# Variants of a minibinder against a Brix domain protein

The target was a probable Brix domain-containing ribosomal biogenesis protein from Archaeoglobaceae.

Target sequence: MILTTSRDPSRRTRRFAKVLARFMNWRYVQRGKMSLEDLFSNLTENLVMITEIKANPAFLKVYDRSGKELLSLRINVGEIKKVKMNDDFVVFVGDPPFDPLLLGAMPKGKAAEKFVRKVETKKIVKVHDNVLDFLYDGKPVLRIKVLGVRYGGEANGGRRRS

Starting binder: MTPEEIFEDIKNQFSAIYGELWVYKKFKEPVSEKDAKRLLKDFEKTKKEFAEAEHLFTKKQRKELEALESIVEELMFKLIGV

Computed backbone of the complex, before any changes:
């Protein structure tokens, strides 16, 4: 997956995006002056985009290569720590309010267990009360509170969005 | 089966296909021709089941399954080339 930001991101948003990409094993691409059209016309893999409200990271959106929105998370970003990290796969622990497969996390389920050798990772996302605590080797790296979840860019029945 | 049970079954089918592909990716093991054919067949079957049942689902449920389908397709393409 590729991660980028809105144009002219704040320093805080750039720091968040870089740390998140390193934790999630995504390739960070600086937005520069690229239009949305230029971004989507050249995609070879799914895209994560961080957008802002008042210079703070506010949305995390996942797009497929065709530019179709798959997931939109309304977020509040807390702690951001730059930590040297390896390329360990990411495991979510707890009950996230969205499907972590959409972020490229390790799948849970009997099918994956059949082929998985004993596997240890330093990259754990602990989930509690819609808060995501990103831990590297047990040390806090990021904290994200999820305030809203939408699949496919359309709100569920308009009940919460109308 | 209830619409809710059908939704969860299709979701689990996509997740299972993704999980097998993810294991090959993680351990850098080649996907055999036999396993590639089976995985492609399973994916086509799951997509067909989704298409036949989608009228039973809410918009949110359909969008969630469409998102899962898309990430399975991406990983299938990267590992198997289709």
């Amino acid at each position: 997956m590729i991660l980028t930001t809105s144009r002219d991101p704040s320093r805080r948003t750039r720091r968040f995006a870089k740390v998140l990409a390193r934790f999630m094993n995504w390739r960070y691409v600086q937005r520069g002056k690229m239009s949305l059209e230029d971004l989507f016309s050249n995609l070879t893999e799914n895209l994560v985009m961080i957008t802002e409200i008042k210079a703070n990271p506010a949305f995390l959106k996942v797009y497929d290569r065709s530019g179709k929105e798959l997931l939109s998370l309304r977020i509040n970003v807390g702690e951001i720590k730059k930590v040297k990290m390896n390329d360990d796969f990411v495991v979510f622990v707890g009950d996230p309010p969205f499907d972590p497969l959409l972020l490229g996390a390790m799948p849970k389920g009997k099918a994956a267990e059949k082929f998985v050798r004993k596997v240890e990772t330093k990259k754990i996302v602990k989930v509690h009360d819609n808060v995501l605590d990103f831990l590297y080797d047990g040390k806090p790296v990021l904290r994200i509170k999820v305030l809203g979840v939408r699949y496919g860019g359309e709100a569920n029945g308009g009940r919460r969005r109308s | 089966m209830t619409p809710e049970e059908i939704f969860e079954d299709i979701k689990n089918q996509f997740s299972a296909i993704y999980g097998e592909l993810w294991v090959y990716k993680k351990f850098k093991e080649p996907v055999s021709e036999k396993d590639a054919k089976r995985l492609l067949k399973d994916f086509e079957k799951t997509k067909k089941e989704f298409a036949e049942a989608e009228h039973l689902f809410t918009k949110k449920q359909r969008k969630e399954l469409e998102a899962l389908e898309s990430i399975v397709e991406e990983l299938m393409f990267k590992l198997i080339g289709v």

All structures and binding outcomes here were computed predictions, with nothing measured at the bench.

## Candidate 1

E64->D + I71->V was predicted to weaken binding sharply, so the starting design remained the baseline. On binder helix 3, E64 had rested against target Y151 and I71 against target L101 and L102. With both side chains shortened by a carbon, the binder could not be placed reliably, and this pair alone could not show which change mattered.

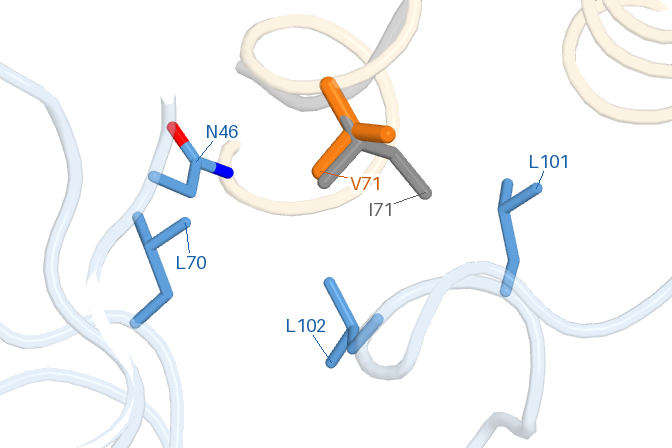
I71->V near target N46, L70, L101 and L102, with the old side chain gray, the new one orange and target residues blue. These views use one predicted model apiece and draw its polar contacts as dashes; the text counts only contacts that most of the models share.

## Candidate 2

E74->Q left predicted affinity about the same and was not kept. The helix 3 glutamate had leaned on target N46, and glutamine hydrogen-bonded to that same residue. Their similar length and polarity may explain why losing the charge was tolerated.

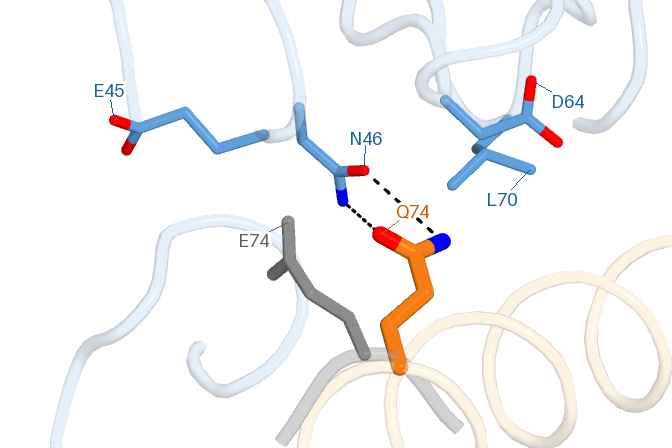
E74->Q beside target E45, N46, D64 and L70.

## Candidate 3

With E20->K + E66->A, computed binding went down steeply. Binder E20, on helix 1, had no consistent partner, whereas E66 on helix 3 had formed a salt bridge with target K68. Alanine cannot make that bridge, a plausible reason why no dependable complex emerged, although the charge reversal at position 20 may have contributed.

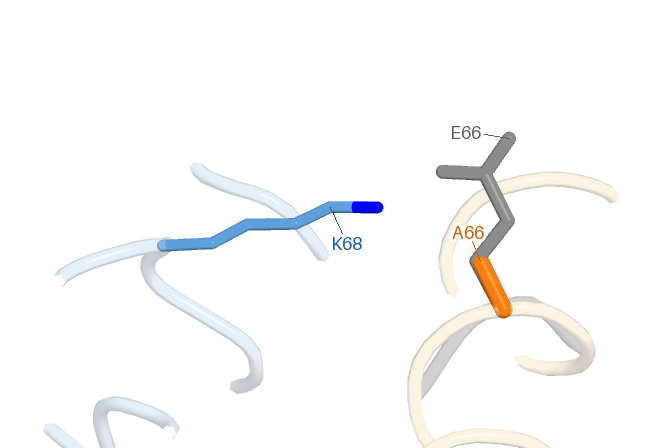
E66->A near target K68, with the variant laid onto the baseline's pose.

## Candidate 4

A16->L + A67->L was predicted to be very damaging. Binder A16 on helix 1 had made no regular contact, but A67 on helix 3 had sat against target L70 and L102. Leucine may have been too bulky for that spot, though the variant's placement was too uncertain to confirm a clash.

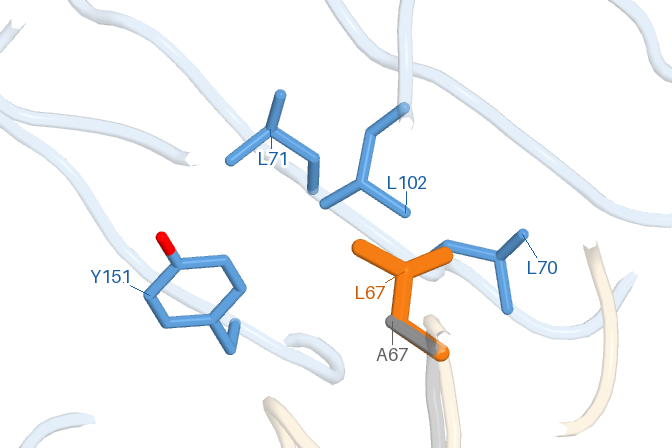
A67->L overlaid on the baseline's pose, among target L70, L71, L102 and Y151.

## Candidate 5

After Y18->L + K59->R, predicted affinity decreased greatly. The ring of binder Y18 on helix 1 had covered target L101 and P107, while binder K59 on helix 3 had no lasting contact. No trustworthy binding mode remained. Aromatic rings pack well against proline, so losing the tyrosine seemed the likelier cause.

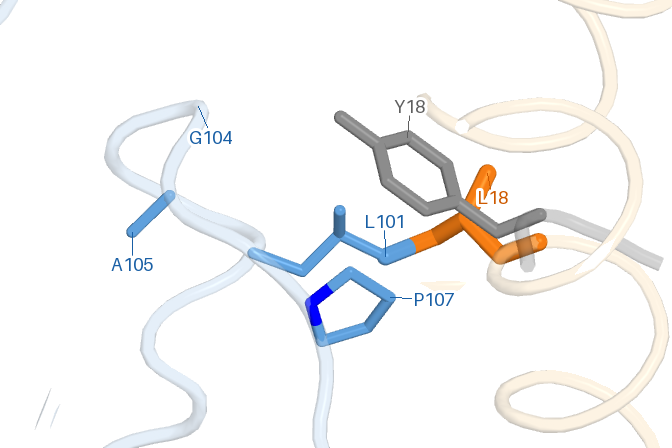
Y18->L next to target L101, G104, A105 and P7's loop residue P107.

## Candidate 6

I71->W + K78->R was expected to hurt badly. On binder helix 3, I71 had met target L101 and L102, and K78 had formed a salt bridge with target E45. The variant had no well-defined position on the target. Since arginine preserves the positive charge, crowding by tryptophan was the more natural suspect.

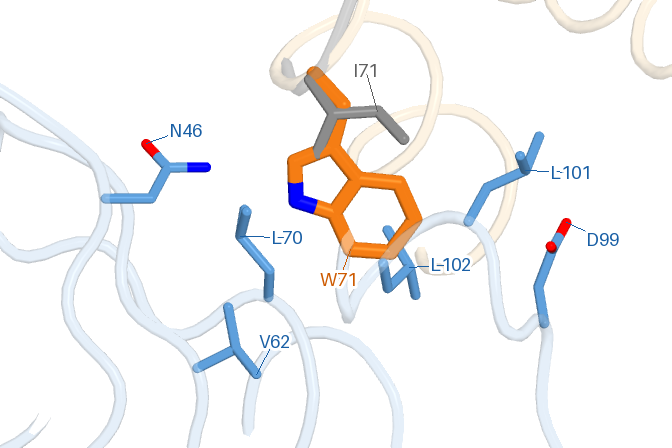
I71->W laid onto the baseline's pose, with target N46, V62, L70, D99, L101 and L102.

## Candidate 7

F27->N + E64->V was predicted to weaken binding severely. Binder F27 on helix 1 had only grazed target F115. Binder E64 had touched target Y151 while lying near the like charge of target D99, so removing its acid might have seemed helpful. However, no credible complex was obtained, and the old contacts did not explain why.

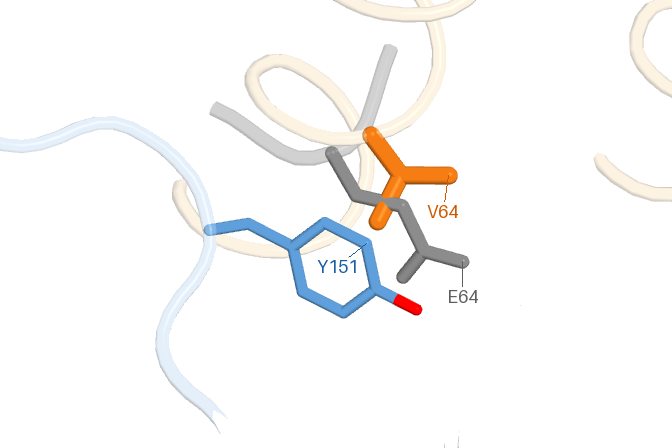
E64->V alongside target Y151.

## Candidate 8

With F27->Q + I71->V, predicted affinity increased greatly, and this became the baseline. Binder Q27 had no persistent contact, while the smaller V71 still reached target L101 and L102.

Elsewhere, binder S15 gained a hydrogen bond to target D99, binder L68 settled against target D99 and L102, and binder E64 was no longer close to that aspartate's charge. Contacts of binder W22 with target P107 and binder A67 with target L102 were lost. The binder appeared to have reseated more favorably, but neither change could be credited alone.

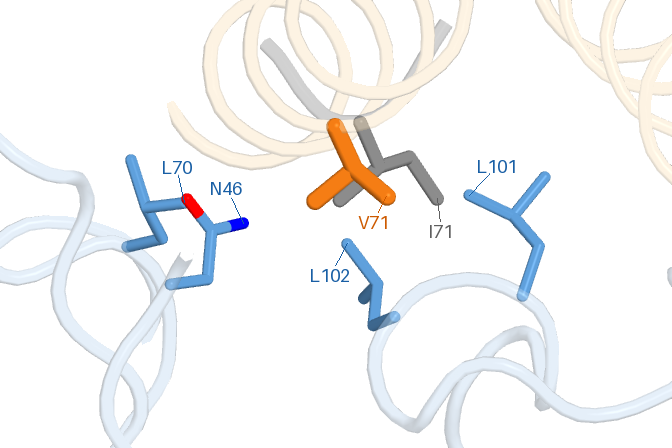
I71->V surrounded by target N46, L70, L101 and L102.

## Candidate 9

G19->F was predicted to strengthen binding and was carried forward. The helix 1 glycine had scarcely reached target P107, whereas phenylalanine spread across M106 and P107 in a target loop and A111, A112 and F115 in a target helix. Binder K26 also picked up target F115. The ring probably filled a vacant hydrophobic patch, and replacing glycine may also have steadied the binder helix.

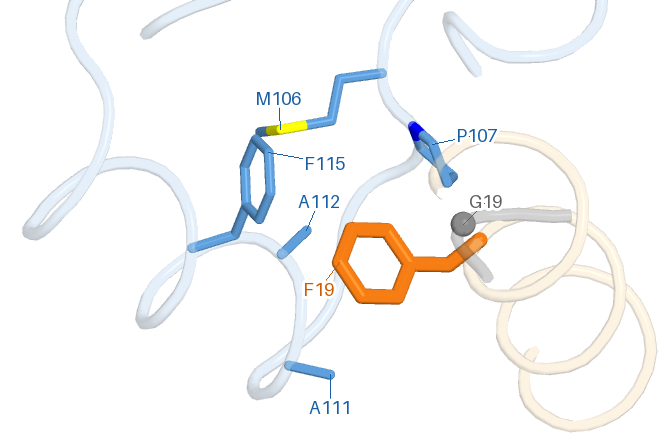
G19->F with target M106, P107, A111, A112 and F115.

## Candidate 10

For A51->W + E64->L, computed binding went down, and the baseline stood. Binder position 51, on helix 2, had no stable contact before or after, and L64 still touched target Y151. Binder A67 regained target L102 and binder S70 hydrogen-bonded to target D64, but binder S15 and L68 both lost target D99. Those losses may have outweighed the gains.

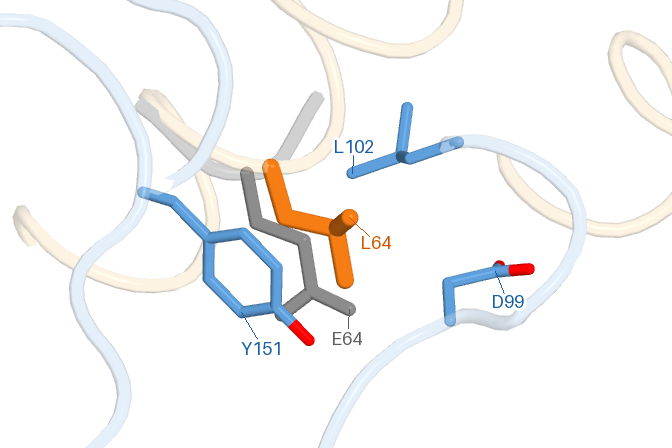
E64->L near target D99, L102 and Y151.

## Candidate 11

W22->F was predicted to be advantageous and joined the baseline. The helix 1 tryptophan had contacted target F89, M106 and F115. Phenylalanine kept F89 and M106 and traded F115 for A105. The smaller ring perhaps fitted this target loop better, enough to offset binder K26 losing target F115 and binder F77 losing target R65.

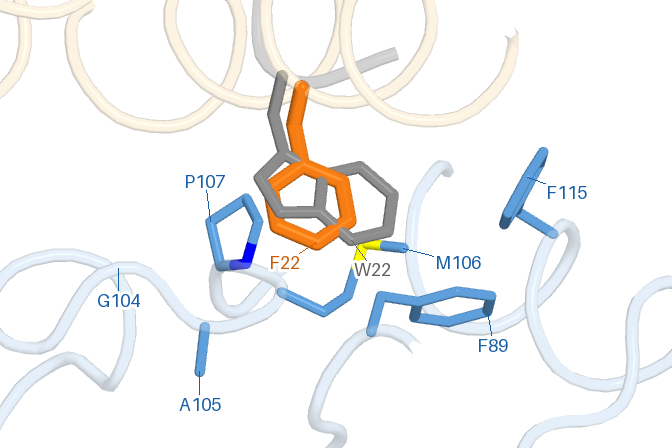
W22->F among target F89, A105, M106, P107 and F115.

## Candidate 12

E64->R + E74->D brought a large decrease in predicted affinity. Both residues formed new salt bridges, binder R64 with target D99 and binder D74 with target R65, and binder A67 regained target L102. However, binder E74 had lain against target E45 and N46, hydrogen-bonding to the latter's backbone and side chain. The shorter aspartate lost all of that, and binder S15 lost its bond to target D99. The new charge pairs apparently could not compensate.

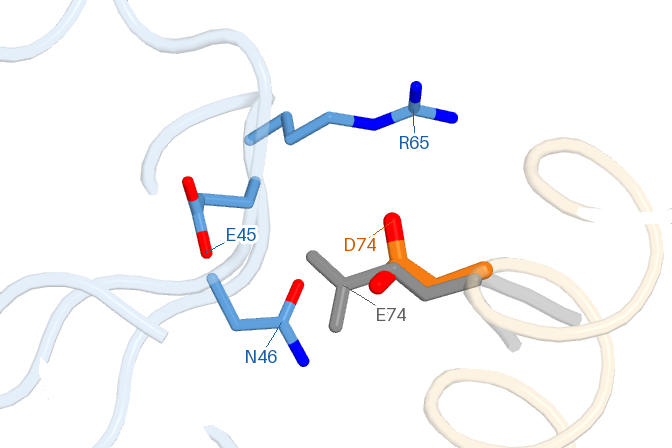
E74->D beside target E45, N46 and R65.

## Candidate 13

E66->V + E74->Y was expected to hurt greatly. Binder V66 merely brushed target K68, where glutamate had made a salt bridge. Binder Y74 lay against target E45, N46 and R65 without the former hydrogen bonds. Both changes removed polar interactions with target loops, so either could have driven the drop.

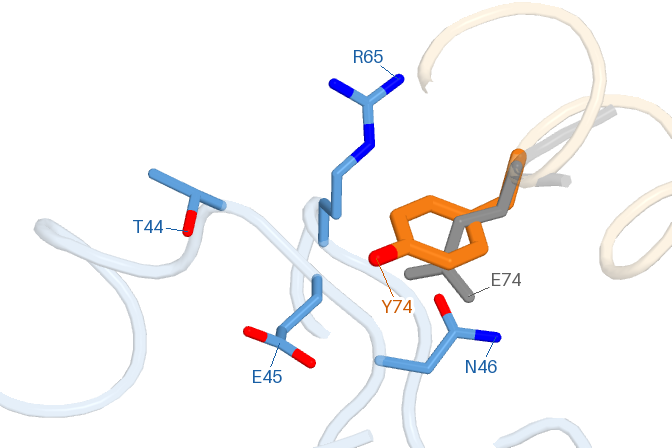
E74->Y with target T44, E45, N46 and R65.

## Candidate 14

With F22->I + E64->M, computed binding fell far below the baseline. Binder F22 had nestled against target F89, A105 and M106, and binder E64 against target Y151, but the variant found no convincing placement. Branched isoleucine may have been a poor substitute for a flat ring, though its effect could not be separated from methionine's.

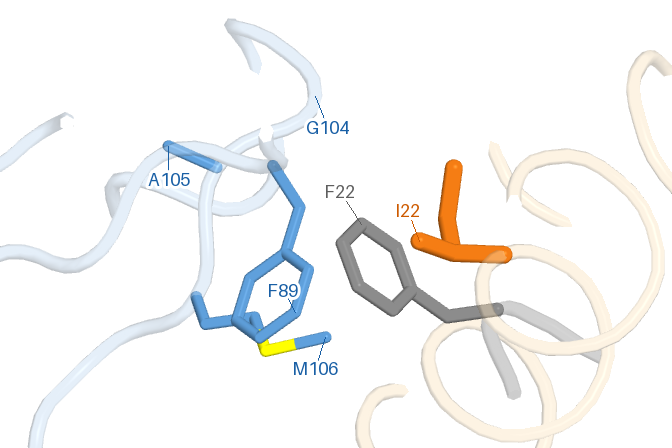
F22->I near target F89, G104, A105 and M106.

## Candidate 15

E64->I alone was predicted to be highly damaging. Isoleucine still touched target Y151, yet the hydrogen bonds from binder S15 to target D99 and from binder E74 to the side chain of target N46 disappeared. This suggested that position 64 influenced how both contacting helices sat, and that simply touching the tyrosine was insufficient.

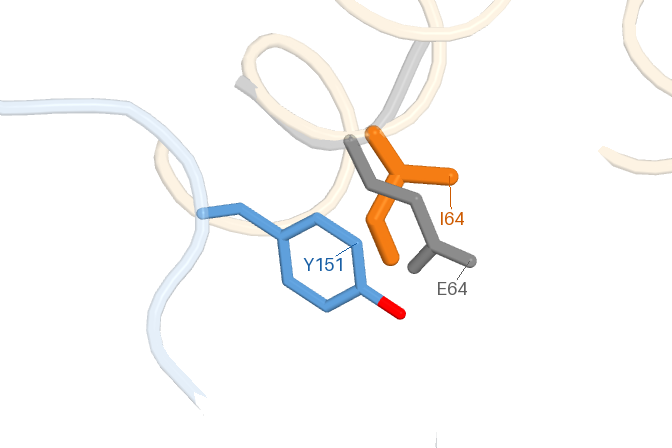
E64->I next to target Y151.

## Candidate 16

F19->I + K26->W lowered predicted affinity. Binder I19 held target A111 and A112 but lost M106, P107 and F115. Further along helix 1, W26 kept lysine's contact with target F89 and added F115. Binder S15 exchanged its bond to target D99 for contact with target P107, and binder F22 lost target A105. An aromatic ring at position 26 apparently did not replace the one at 19.

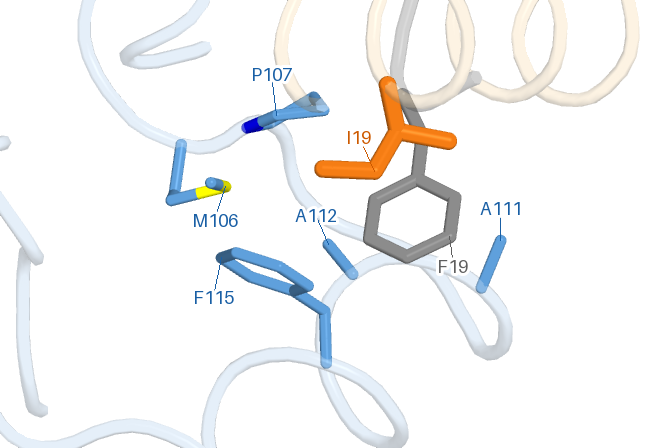
F19->I among target M106, P107, A111, A112 and F115.

## Candidate 17

E64->D by itself was predicted to weaken binding drastically. Binder E64 had reached target Y151, while the aspartate variant could not be positioned with any certainty. The charge was unchanged, which pointed to shorter reach or aspartate's poorer fit in helices. This change may also explain candidate 1, whose other change, I71->V, later entered the baseline.

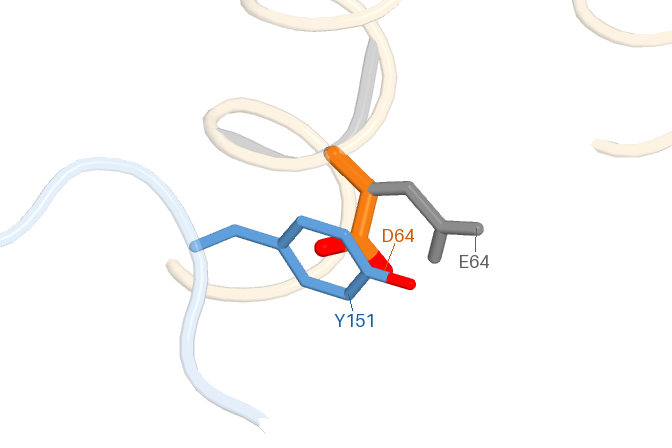
E64->D near target Y151, with the variant superposed on the baseline's pose.

## The best design and what the predictions favored

Candidate 11 was best overall, carrying G19->F + W22->F + F27->Q + I71->V. Its interface was confidently modelled, and its predicted binding was far stronger than the starting design's.

Final binder: MTPEEIFEDIKNQFSAIYFELFVYKKQKEPVSEKDAKRLLKDFEKTKKEFAEAEHLFTKKQRKELEALESVVEELMFKLIGV

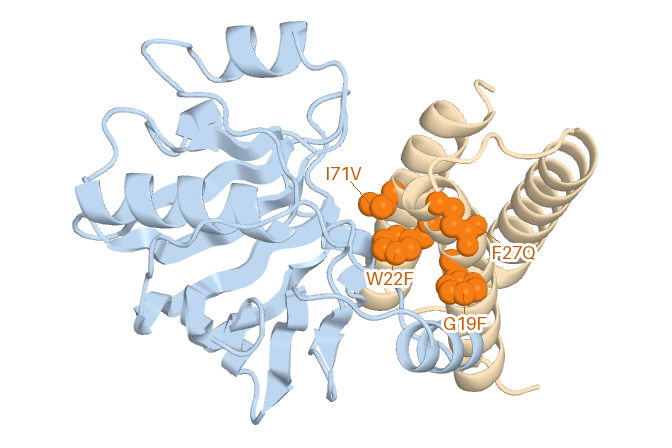
The whole final complex, with the target pale blue, the binder pale orange and side chains that differ from the start as orange spheres.

On binder helix 1, the predictions favored aromatic rings: Y18 against target L101 and P107, F19 across the patch formed by target M106, P107, A111, A112 and F115, and F22, in preference to tryptophan, against target F89, A105 and M106. A hydrogen bond from binder S15 to target D99 accompanied the best designs.

On helix 3, they favored modestly sized hydrophobic residues, with binder A67, L68 and V71 covering target L70, L101 and L102. Around these they favored glutamates: binder E64 against target Y151, binder E66 paired with target K68, and binder E74 hydrogen-bonded to target N46. Glutamine was tolerated at 74 in the starting design.

The clearest thing to avoid was replacing binder E64, since every candidate that did so had lower predicted affinity, for reasons the contacts only partly explained. Evidence from paired changes also argued against added bulk at binder positions 67 and 71, aliphatic replacements for the rings at 18, 19 and 22, loss of the acid at 66, and aspartate or tyrosine at 74.